Supplementary Note: Side-chain substitutions in a nanobody directed at a Rieske-domain protein

The target is a Rieske 2Fe-2S domain-containing protein from a Deltaproteobacteria bacterium. The site poses a mixed chemical problem. One stretch, Pro62 to Thr72, offers small apolar surfaces (Ala67, Pro68, Leu70) among exposed backbone groups and the charged Glu64 and Arg65. Beside it lie Phe80 and Phe109, with Ser104, Ser107 and neighbouring glycines, while Glu85 adds a separate negative charge. A binder must cover the apolar parts without leaving polar groups unsatisfied. Every verdict on binding below comes from a score predicted for the interface, and the structures are likewise modelled; nothing is measured.

Target sequence: MSVETPQQDPNPARQGSPRRSWLWKVGVYGLGAAFVQAVWSTFRFARATVSYGPPKKFNLGPLERFAPGLTTFVEGAGVFVKRDEQGVRAMSAVCTHLGCTVRSEGSGFVCPCHGSRYDEEGHVVSGPAPDPLAFYELKQDGKRHLVVDLARPVDPKTRLRGT

Starting nanobody sequence: QVQLQESGGGLVQPGGSLRLSCIASGRTLNLYRMGWFRQVPGKERTFVSGISWKGDKKYYVNSVKGRFTISRDRAKNTVYLQMNSLKPEDTAVYYCAAALSPNEDWYWGQGTQVTVSS

A model of the two together, with the target as the first chain:
């Protein structure tokens, strides 16, 4: 009577195989690593994009950058810096029609998009622009640099003095 | 449209003097203002002195008042900067600049080196 112990069912669906346990561990660690990478990437992306709007404050540099008696365009901030004997002002370079950047023309300004024209004080002379160019708050920081705050419009006659 | 040629830069001892000249050529009929800026490497170009082309207004940064004198010769389209009592802090590249309107769109020269050292 040969009763051989039958070899166990070779069915790979039966669990407990060391190879199957190892593959499970690799899969779990792979998913965990992908999750950590996804979390880290999301964190870095969120940090890289925490600013959802344009910056509101710009450092324009030292007052000495700006020639007295002239109006200087500061491209990065989108303003004209007007310096005179009464002090310093920052005027918007953003056309009040549809937001194109105005250009100097003679003593005034022209919007290249739809031909709005402004005088030297930013008043509309002609074209579709509905409003004058805004003026913004200027302050000096601790290094005596001018800082414009595009979130704080001011009266056009406001001057930063004592510069 | 406007070309600027500086001259008169060089090496000088502290307390010494230099006279910079800048001749403007091209479309000079509309000159509004000329002046001088200076630049130290790694820093932004800063205003030194300016002169109105038709009026008598002269402008100086505070650090050079009493030491530098700007003048012009309209017949020669030339601006001058007399620099006296030079200090090591005055070491920079000096640029001639011209504006054709109150809304400055500067025309620049090539620059001339001024070095003040012992």
């Amino acid at each position: 009577m040969s009763v051989e112990t039958p070899q166990q069912d070779p069915n790979p669906a039966r669990q407990g195989s060391p190879r199957r346990s190892w593959l499970w561990k690799v899969g779990v660690y792979g998913l965990g690593a992908a999750f950590v990478q996804a979390v880290w990437s999301t964190f870095r992306f969120a940090r890289a994009t925490v600013s959802y709007g344009p910056p509101k404050k710009f450092n324009l540099g030292p007052l000495e950058r700006f020639a007295p008696g002239l109006t200087t365009f500061v491209e990065g901030a989108g303003v004209f810096v007007k310096r005179d004997e009464q002090g310093v002002r920052a005027m918007s370079a953003v056309c009040t029609h549809l937001g194109c950047t105005v250009r100097s023309e003679g003593s005034g300004f022209v919007c290249p998009c739809h031909g709005s024209r402004y005088d030297e004080e930013g008043h509309v002379v002609s074209g579709p622009a509905p409003d004058p160019l805004a003026f913004y708050e200027l302050k000096q920081d601790g290094k005596r640099h001018l800082v414009v705050d595009l979130a704080r419009p001011v009266d056009p006659k406001t001057r930063l003095r004592g510069t | 449209q406007v070309q600027l040629q500086e001259s008169g830069g060089g090496l000088v001892q502290p307390g010494g003097s230099l006279r910079l000249s800048c001749i403007a050529s091209g479309r000079t009929l509309n000159l509004y203002r000329m002046g001088w800026f200076r630049q130290v490497p790694g820093k932004e170009r800063t205003f030194v002195s300016g002169i109105s082309w038709k009026g008598d207004k002269k402008y100086y940064v505070n650090s050079v008042k009493g030491r530098f004198t700007i003048s012009r010769d309209r017949a020669k389209n030339t601006v001058y900067l007399q620099m006296n009592s030079l200090k090591p802090e005055d070491t920079a590249v000096y640029y001639c600049a011209a504006a054709l309107s109150p809304n400055e769109d500067w025309y620049w020269g090539q620059g001339t080196q001024v070095t003040v050292s012992s």

Residues are numbered sequentially along each chain, not by an antibody scheme. The starting design is the first current lead.

The first variant combines arginine in place of Tyr59 (CDR2), glutamate in place of Ser101 and isoleucine in place of Pro102 (both CDR3). Tyr59 packs against target Pro68; Ser101 makes only marginal contact; Pro102 pairs backbone to backbone with target Thr71 and packs on Ser107. Carrying these three mutations, the binder is severely impaired in predicted binding relative to the current lead, which is retained. The model settles on no reliable pose, so no contact explains the loss, and the mutations cannot be separated.

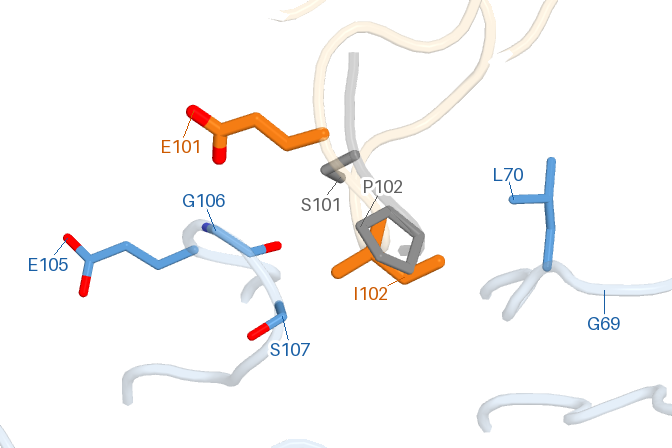
Isoleucine in place of Pro102 and glutamate in place of Ser101, laid onto the earlier pose, with old side chains gray, new ones orange and target residues, including Leu70 and Ser107, blue. Here and below, any dashes link polar atoms that lie close in one sampled model; a bond that most other predictions lack is treated as absent in the text.

The next variant places asparagine at Tyr32 (CDR1) and phenylalanine at Lys57 (CDR2). Tyr32 packs on target Leu70, and Lys57 forms a salt bridge with target Glu85. As for this pair, the binder ends up binding far worse by prediction, and the lead stands. Again no dependable pose emerges. Phenylalanine cannot replace the lysine's charge, which may contribute, but the effects of the two mutations are not resolved.

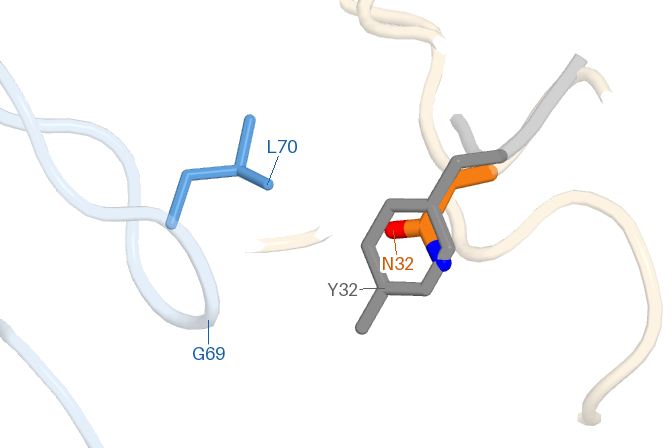
Asparagine in place of Tyr32, near target Gly69 and Leu70.

Three mutations follow together: tyrosine in place of Arg33 (CDR1), arginine in place of Ser52 and aspartate in place of Gly55 (both CDR2). Arg33 hydrogen-bonds to the backbone of target Pro68 and packs on Leu70; the other two have no steady target contact. Provided all three are present, the binder's hold on the target is predicted to tighten, and this variant becomes the current lead. Tyr33 keeps both of the arginine's contacts, Arg52 and Asp55 touch nothing steadily, and Tyr59 gains packing on Gly69. Glu44 loses its salt bridge with target Arg65, and Asn103 its contacts with Ser107. The contacts do not clearly explain the gain.

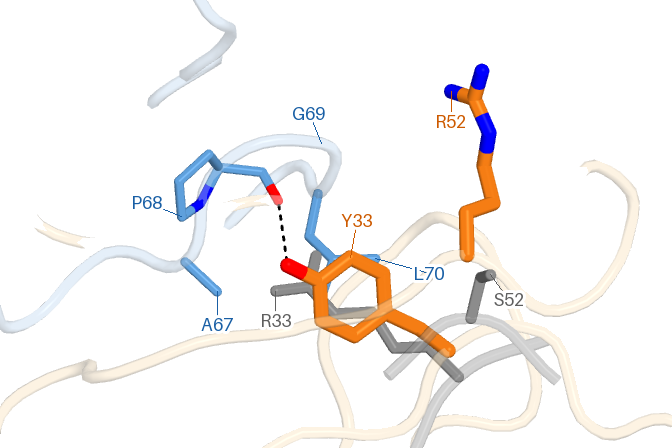
Tyrosine in place of Arg33 and arginine in place of Ser52, near target Ala67, Pro68, Gly69 and Leu70.

Glycine in place of Tyr33 tests that position alone, where the tyrosine hydrogen-bonds to the Pro68 backbone and packs on Leu70. Carrying glycine, the binder is impaired in predicted binding, and the lead is kept. The pose shifts: Tyr32 and Arg52 gain hydrogen bonds to the target backbone, but Pro102 loses its contacts with Thr71 and Ser107. Glycine has no side chain with which to cover Leu70, a likely cause.

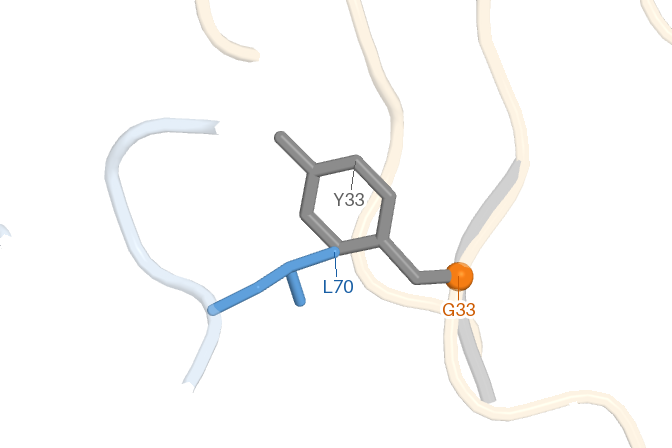
Glycine in place of Tyr33, with the old binder laid onto the new pose, near target Leu70.

Another variant joins phenylalanine in place of Tyr33 with phenylalanine in place of Ala99 and glycine in place of Glu104 (both CDR3). Ala99 lies at the edge of contact with Leu70. Glu104 packs on Leu70 and Thr72, hydrogen-bonds to Thr72 and pairs through its backbone with Thr71. As for this trio, the binder ends up binding far worse in the prediction, leaving the lead in place. With no trustworthy pose, the contacts offer no explanation; the loss of the glutamate side chain is one candidate among three.

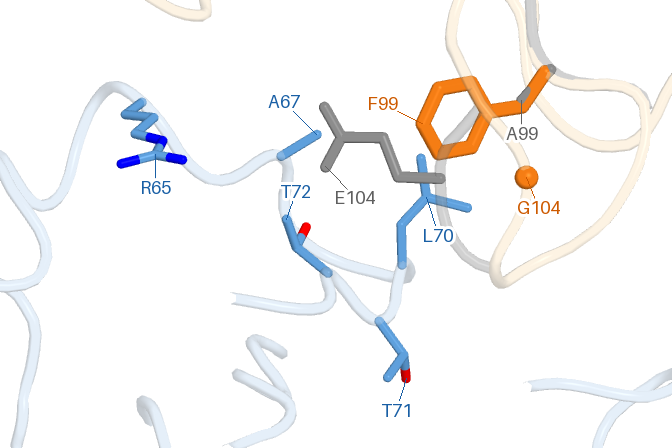
Glycine in place of Glu104 and phenylalanine in place of Ala99, laid onto the earlier pose, near target Leu70, Thr71 and Thr72.

Asparagine in place of Tyr33, glycine in place of Pro102 and arginine in place of Glu104 come next, altering three residues that all touch the Leu70 to Thr72 strand or its neighbours. Provided these mutations are present, the binder's hold is predicted to loosen greatly, so the lead does not change. No pose can be relied on, and blame cannot be divided among the three.

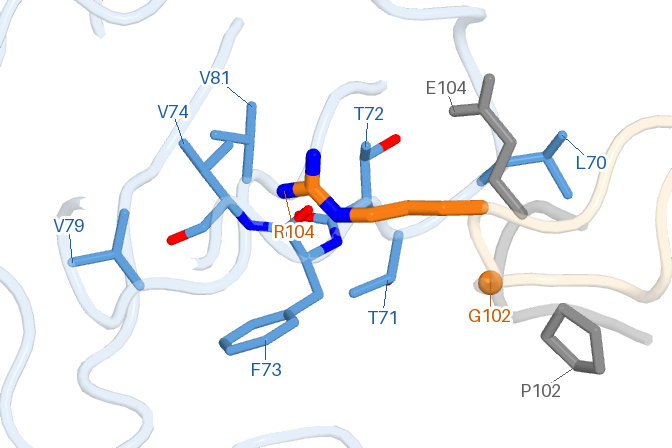
Arginine in place of Glu104 and glycine in place of Pro102, laid onto the earlier pose, near target Leu70, Thr71 and Thr72.

Leucine then replaces both Ala99 and Pro102, the former a marginal neighbour of Leu70 and the latter in contact with Thr71 and Ser107. Carrying both leucines, the binder is impaired in predicted binding, and the lead remains. Leu99 gains little, while Leu102 packs on Ser104 and gives up the backbone pairing with Thr71. Glu104 also loses its backbone pairing with Thr71. This disturbance of the strand contacts probably outweighs any added apolar surface.

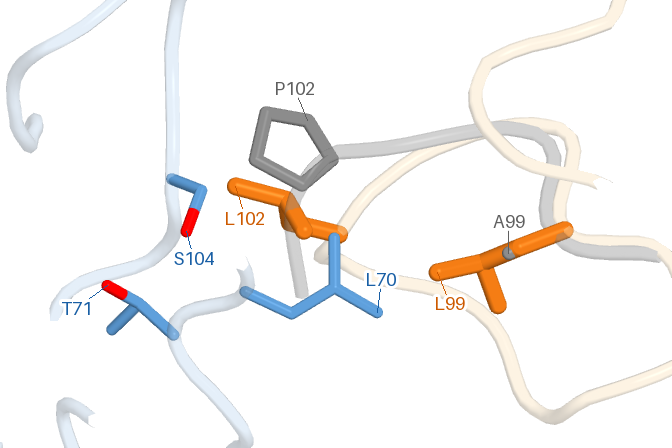
Leucine in place of Pro102 and of Ala99, with the old binder laid onto the new pose, near target Leu70, Thr71 and Ser104.

The following variant has phenylalanine in place of Asn103 and glutamine in place of Glu104. Asn103 packs on Ser104 and hydrogen-bonds to the Gly106 backbone; Glu104 contacts Leu70, Thr71 and Thr72. As for this pair, the binder ends up binding better by prediction, and it becomes the current lead. Phe103 packs on Thr71, Phe80, Ser104, Ser107 and Phe109, and Gln104 adds hydrogen bonds to the backbone of Arg65 and Ala67. The larger aromatic surface probably suits the phenylalanines, though the two mutations are not separated.

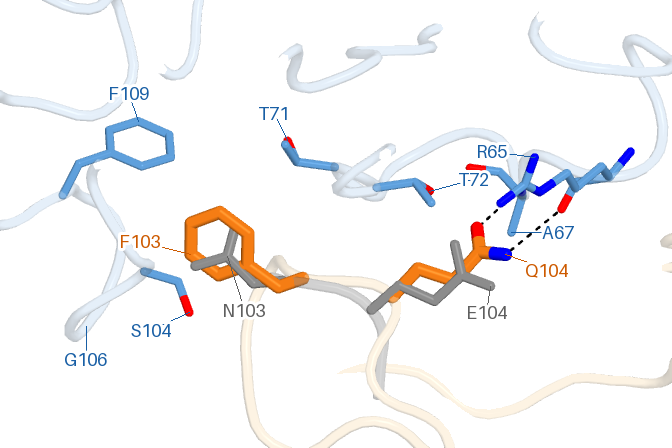
Phenylalanine in place of Asn103 and glutamine in place of Glu104, near target Arg65, Ala67, Ser104 and Phe109.

Asparagine in place of Tyr33 is now examined alone, with the tyrosine still bonded to the Pro68 backbone and packed on Leu70. Provided asparagine is present, the binder's hold is predicted to loosen, and the lead is unchanged. Asn33 still packs on Leu70 but loses the hydrogen bond to Pro68; its smaller, non-aromatic side chain is a plausible reason.

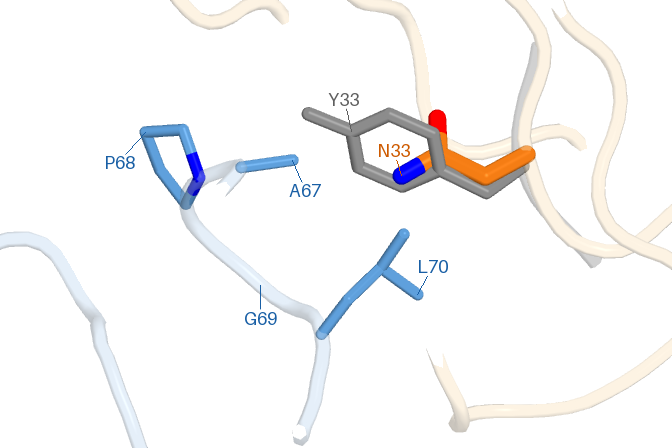
Asparagine in place of Tyr33, near target Ala67, Pro68, Gly69 and Leu70.

Phenylalanine in place of Trp106 (CDR3) changes a residue that packs on target Ala67 and Leu70. Carrying this mutation, the binder is improved in predicted binding, and it becomes the current lead. Phe106 keeps both contacts, while Tyr33 and framework Phe37 gain packing on Ala67, and framework Glu44 on Pro62. The smaller aromatic ring may let these neighbours approach more closely.

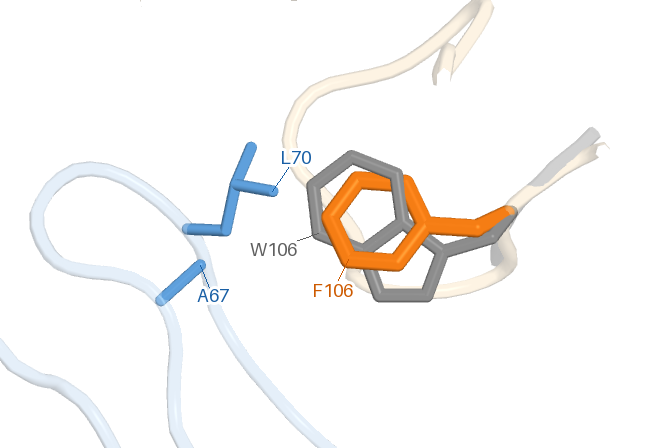
Phenylalanine in place of Trp106, near target Ala67 and Leu70.

Phenylalanine in place of Tyr59 removes only a hydroxyl from a residue that packs on Pro68, Gly69 and Glu85. As for this mutation, the binder ends up binding about as well as before, by prediction, and the lead is not replaced. All three contacts persist, which suggests that the hydroxyl matters little here.

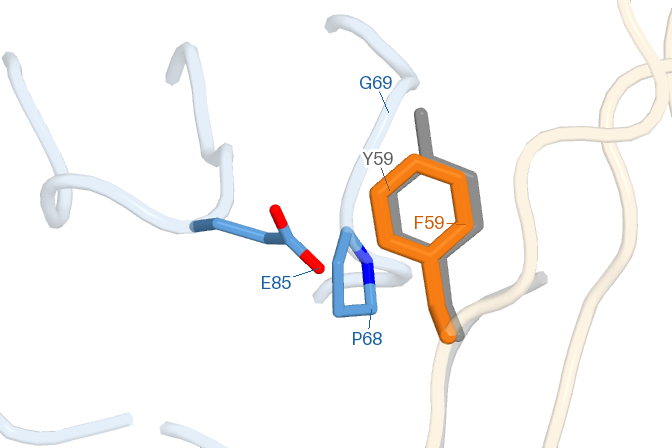
Phenylalanine in place of Tyr59, near target Pro68, Gly69 and Glu85.

Valine in place of Tyr32 is paired with arginine in place of Phe103, affecting the packing on Leu70 and on the patch around Phe80 and Phe109. Provided both are present, the binder's hold is predicted to loosen; the lead stays. Val32 makes no steady contact, and Arg103 retains only Ser104. A charged side chain is probably a poor substitute for an aromatic one in this patch, but Val32 may share the cost.

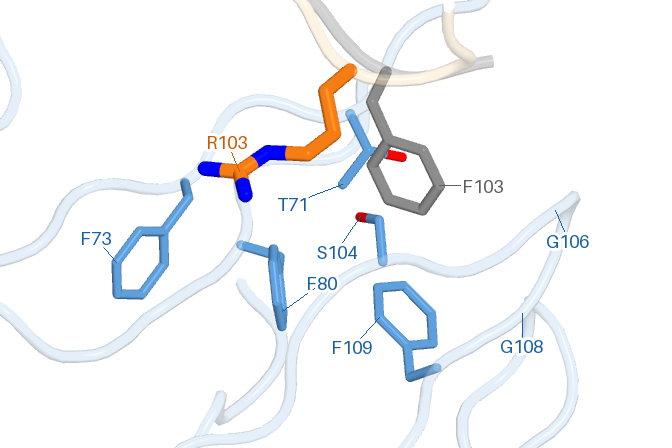
Arginine in place of Phe103, near target Thr71, Phe80, Ser104 and Phe109.

Arginine in place of Pro102 is combined with glutamate in place of Gln104, which at this stage also packs on Phe66 and Ala67. Carrying both, the binder is impaired in predicted binding, and the lead is retained. Arg102 gains hydrogen bonds to the backbone of Gly106, Ser107 and Gly108, whereas Glu104 loses the one to Arg65 and its packing on Phe66 and Ala67. The new polar contacts apparently do not compensate.

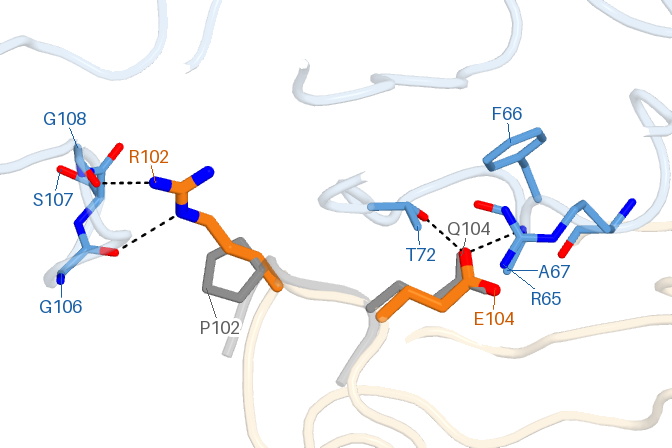
Glutamate in place of Gln104 and arginine in place of Pro102, near target Arg65, Phe66, Gly106 and Ser107.

Glutamate in place of Tyr59 accompanies histidine in place of Phe103. As for this pair, the binder ends up binding far worse by prediction, and the lead holds its place. His103 hydrogen-bonds to Ser104 and the Gly106 backbone but loses Phe80; Glu59 keeps only Pro68 and sits near Glu85. Repulsion between these like charges is a reasonable partial explanation.

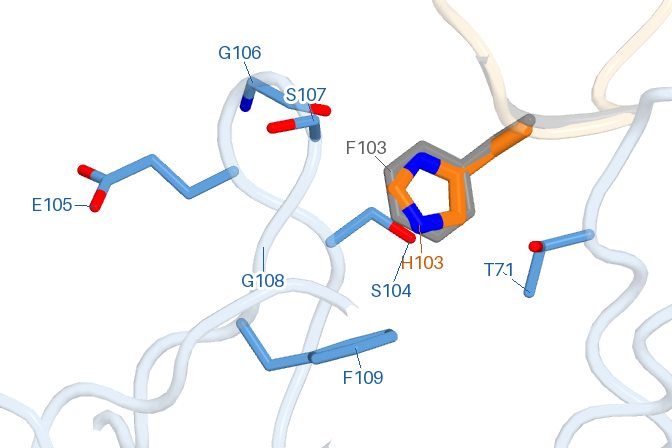
Histidine in place of Phe103, near target Thr71, Ser104, Gly106 and Phe109.

Methionine in place of Tyr33 is added to arginine at Pro102 and glutamate at Gln104. Tyr33 now packs on Ala67 and Leu70 and bonds to the Pro68 backbone. Provided all three are present, the binder's hold is predicted to loosen greatly, and the lead is kept. Arg102 gains a salt bridge with target Glu120, but Met33 loses Ala67 and the Pro68 bond. Since the Arg102 and Glu104 pair alone costs less, methionine probably adds to the harm.

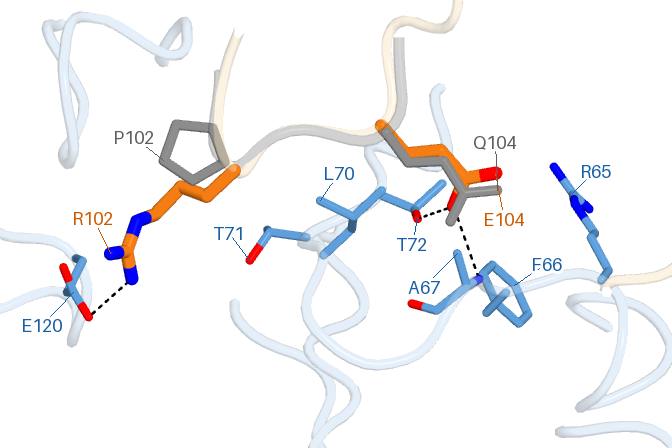
Glutamate in place of Gln104 and arginine in place of Pro102, near target Arg65, Leu70, Thr72 and Glu120.

Glutamate in place of Tyr33 joins the same two CDR3 mutations. Carrying them, the binder is severely impaired in predicted binding, and the lead persists. Arg102 again bridges to Glu120 but lies near the like-charged Lys82, while Glu33 keeps only Leu70. A charged group is likely a poor match for this apolar contact.

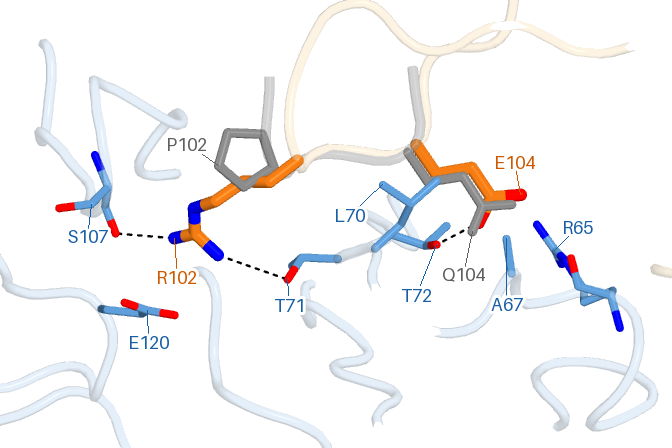
Glutamate in place of Gln104 and arginine in place of Pro102, near target Ala67, Leu70, Ser107 and Glu120.

Tryptophan in place of Gln104 stands alone, at a residue that bonds to the backbone of Arg65 and Ala67 and to Thr72. As for this mutation, the binder ends up binding far worse by prediction, and the lead is unchanged. Trp104 packs on Arg65 and Thr72 and keeps the backbone pairing with Thr71, but the side-chain hydrogen bonds disappear. Its bulk and limited polarity probably fit this spot badly.

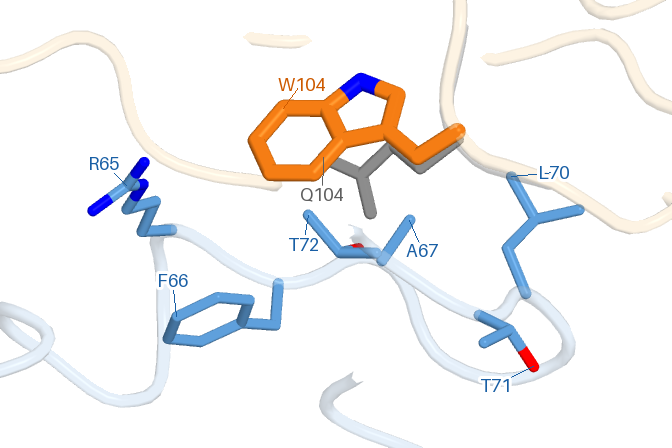
Tryptophan in place of Gln104, near target Arg65, Phe66, Ala67, Leu70 and Thr72.

The overall best is therefore the variant with phenylalanine in place of Trp106, which also carries Tyr33, Arg52, Asp55, Phe103 and Gln104. It is predicted to bind far better than the starting design.

Best design sequence: QVQLQESGGGLVQPGGSLRLSCIASGRTLNLYYMGWFRQVPGKERTFVSGIRWKDDKKYYVNSVKGRFTISRDRAKNTVYLQMNSLKPEDTAVYYCAAALSPFQDFYWGQGTQVTVSS

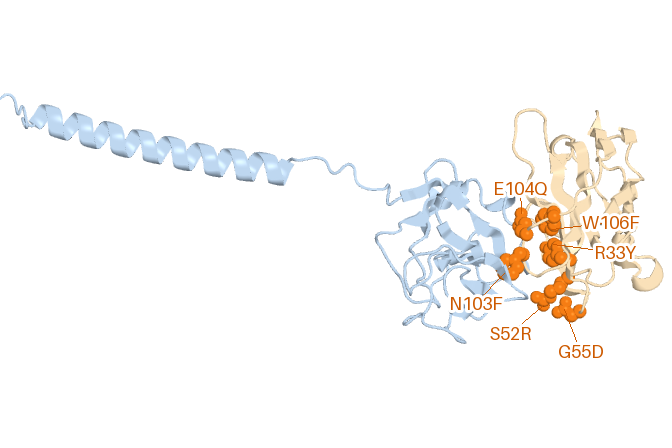
The whole final complex, with the target pale blue, the binder pale orange and the side chains that differ from the start as orange spheres.

What this target wants, as far as the predictions go, is an aromatic and polar division of labour. Position 33 favors tyrosine, which packs on Ala67 and Leu70 and bonds to the Pro68 backbone; glycine and asparagine each lose ground alone, and methionine and glutamate appear harmful in company. Phenylalanine is untested there by itself. Position 106 favors phenylalanine over tryptophan. Position 103 appears to favor phenylalanine against Phe80 and Phe109, although every change there came with another.

Position 104 needs a compact polar side chain that can hydrogen-bond: glutamine is the best seen, tryptophan is strongly disfavored, and the preference over glutamate is less certain because it was never isolated. At position 59, tyrosine and phenylalanine serve equally, while a negative charge near Glu85 is best avoided. Lys57 offers that glutamate an opposite charge and is worth keeping, though its replacement was tested only alongside a change at Tyr32. Pro102 also merits caution: isoleucine, glycine, leucine and arginine all appear in weaker variants, but never alone. In general, the predictions favor preserving the backbone pairing with Thr71 and covering the apolar surface with well-sized aromatic rings, and they give little credit to new polar contacts gained at the expense of either.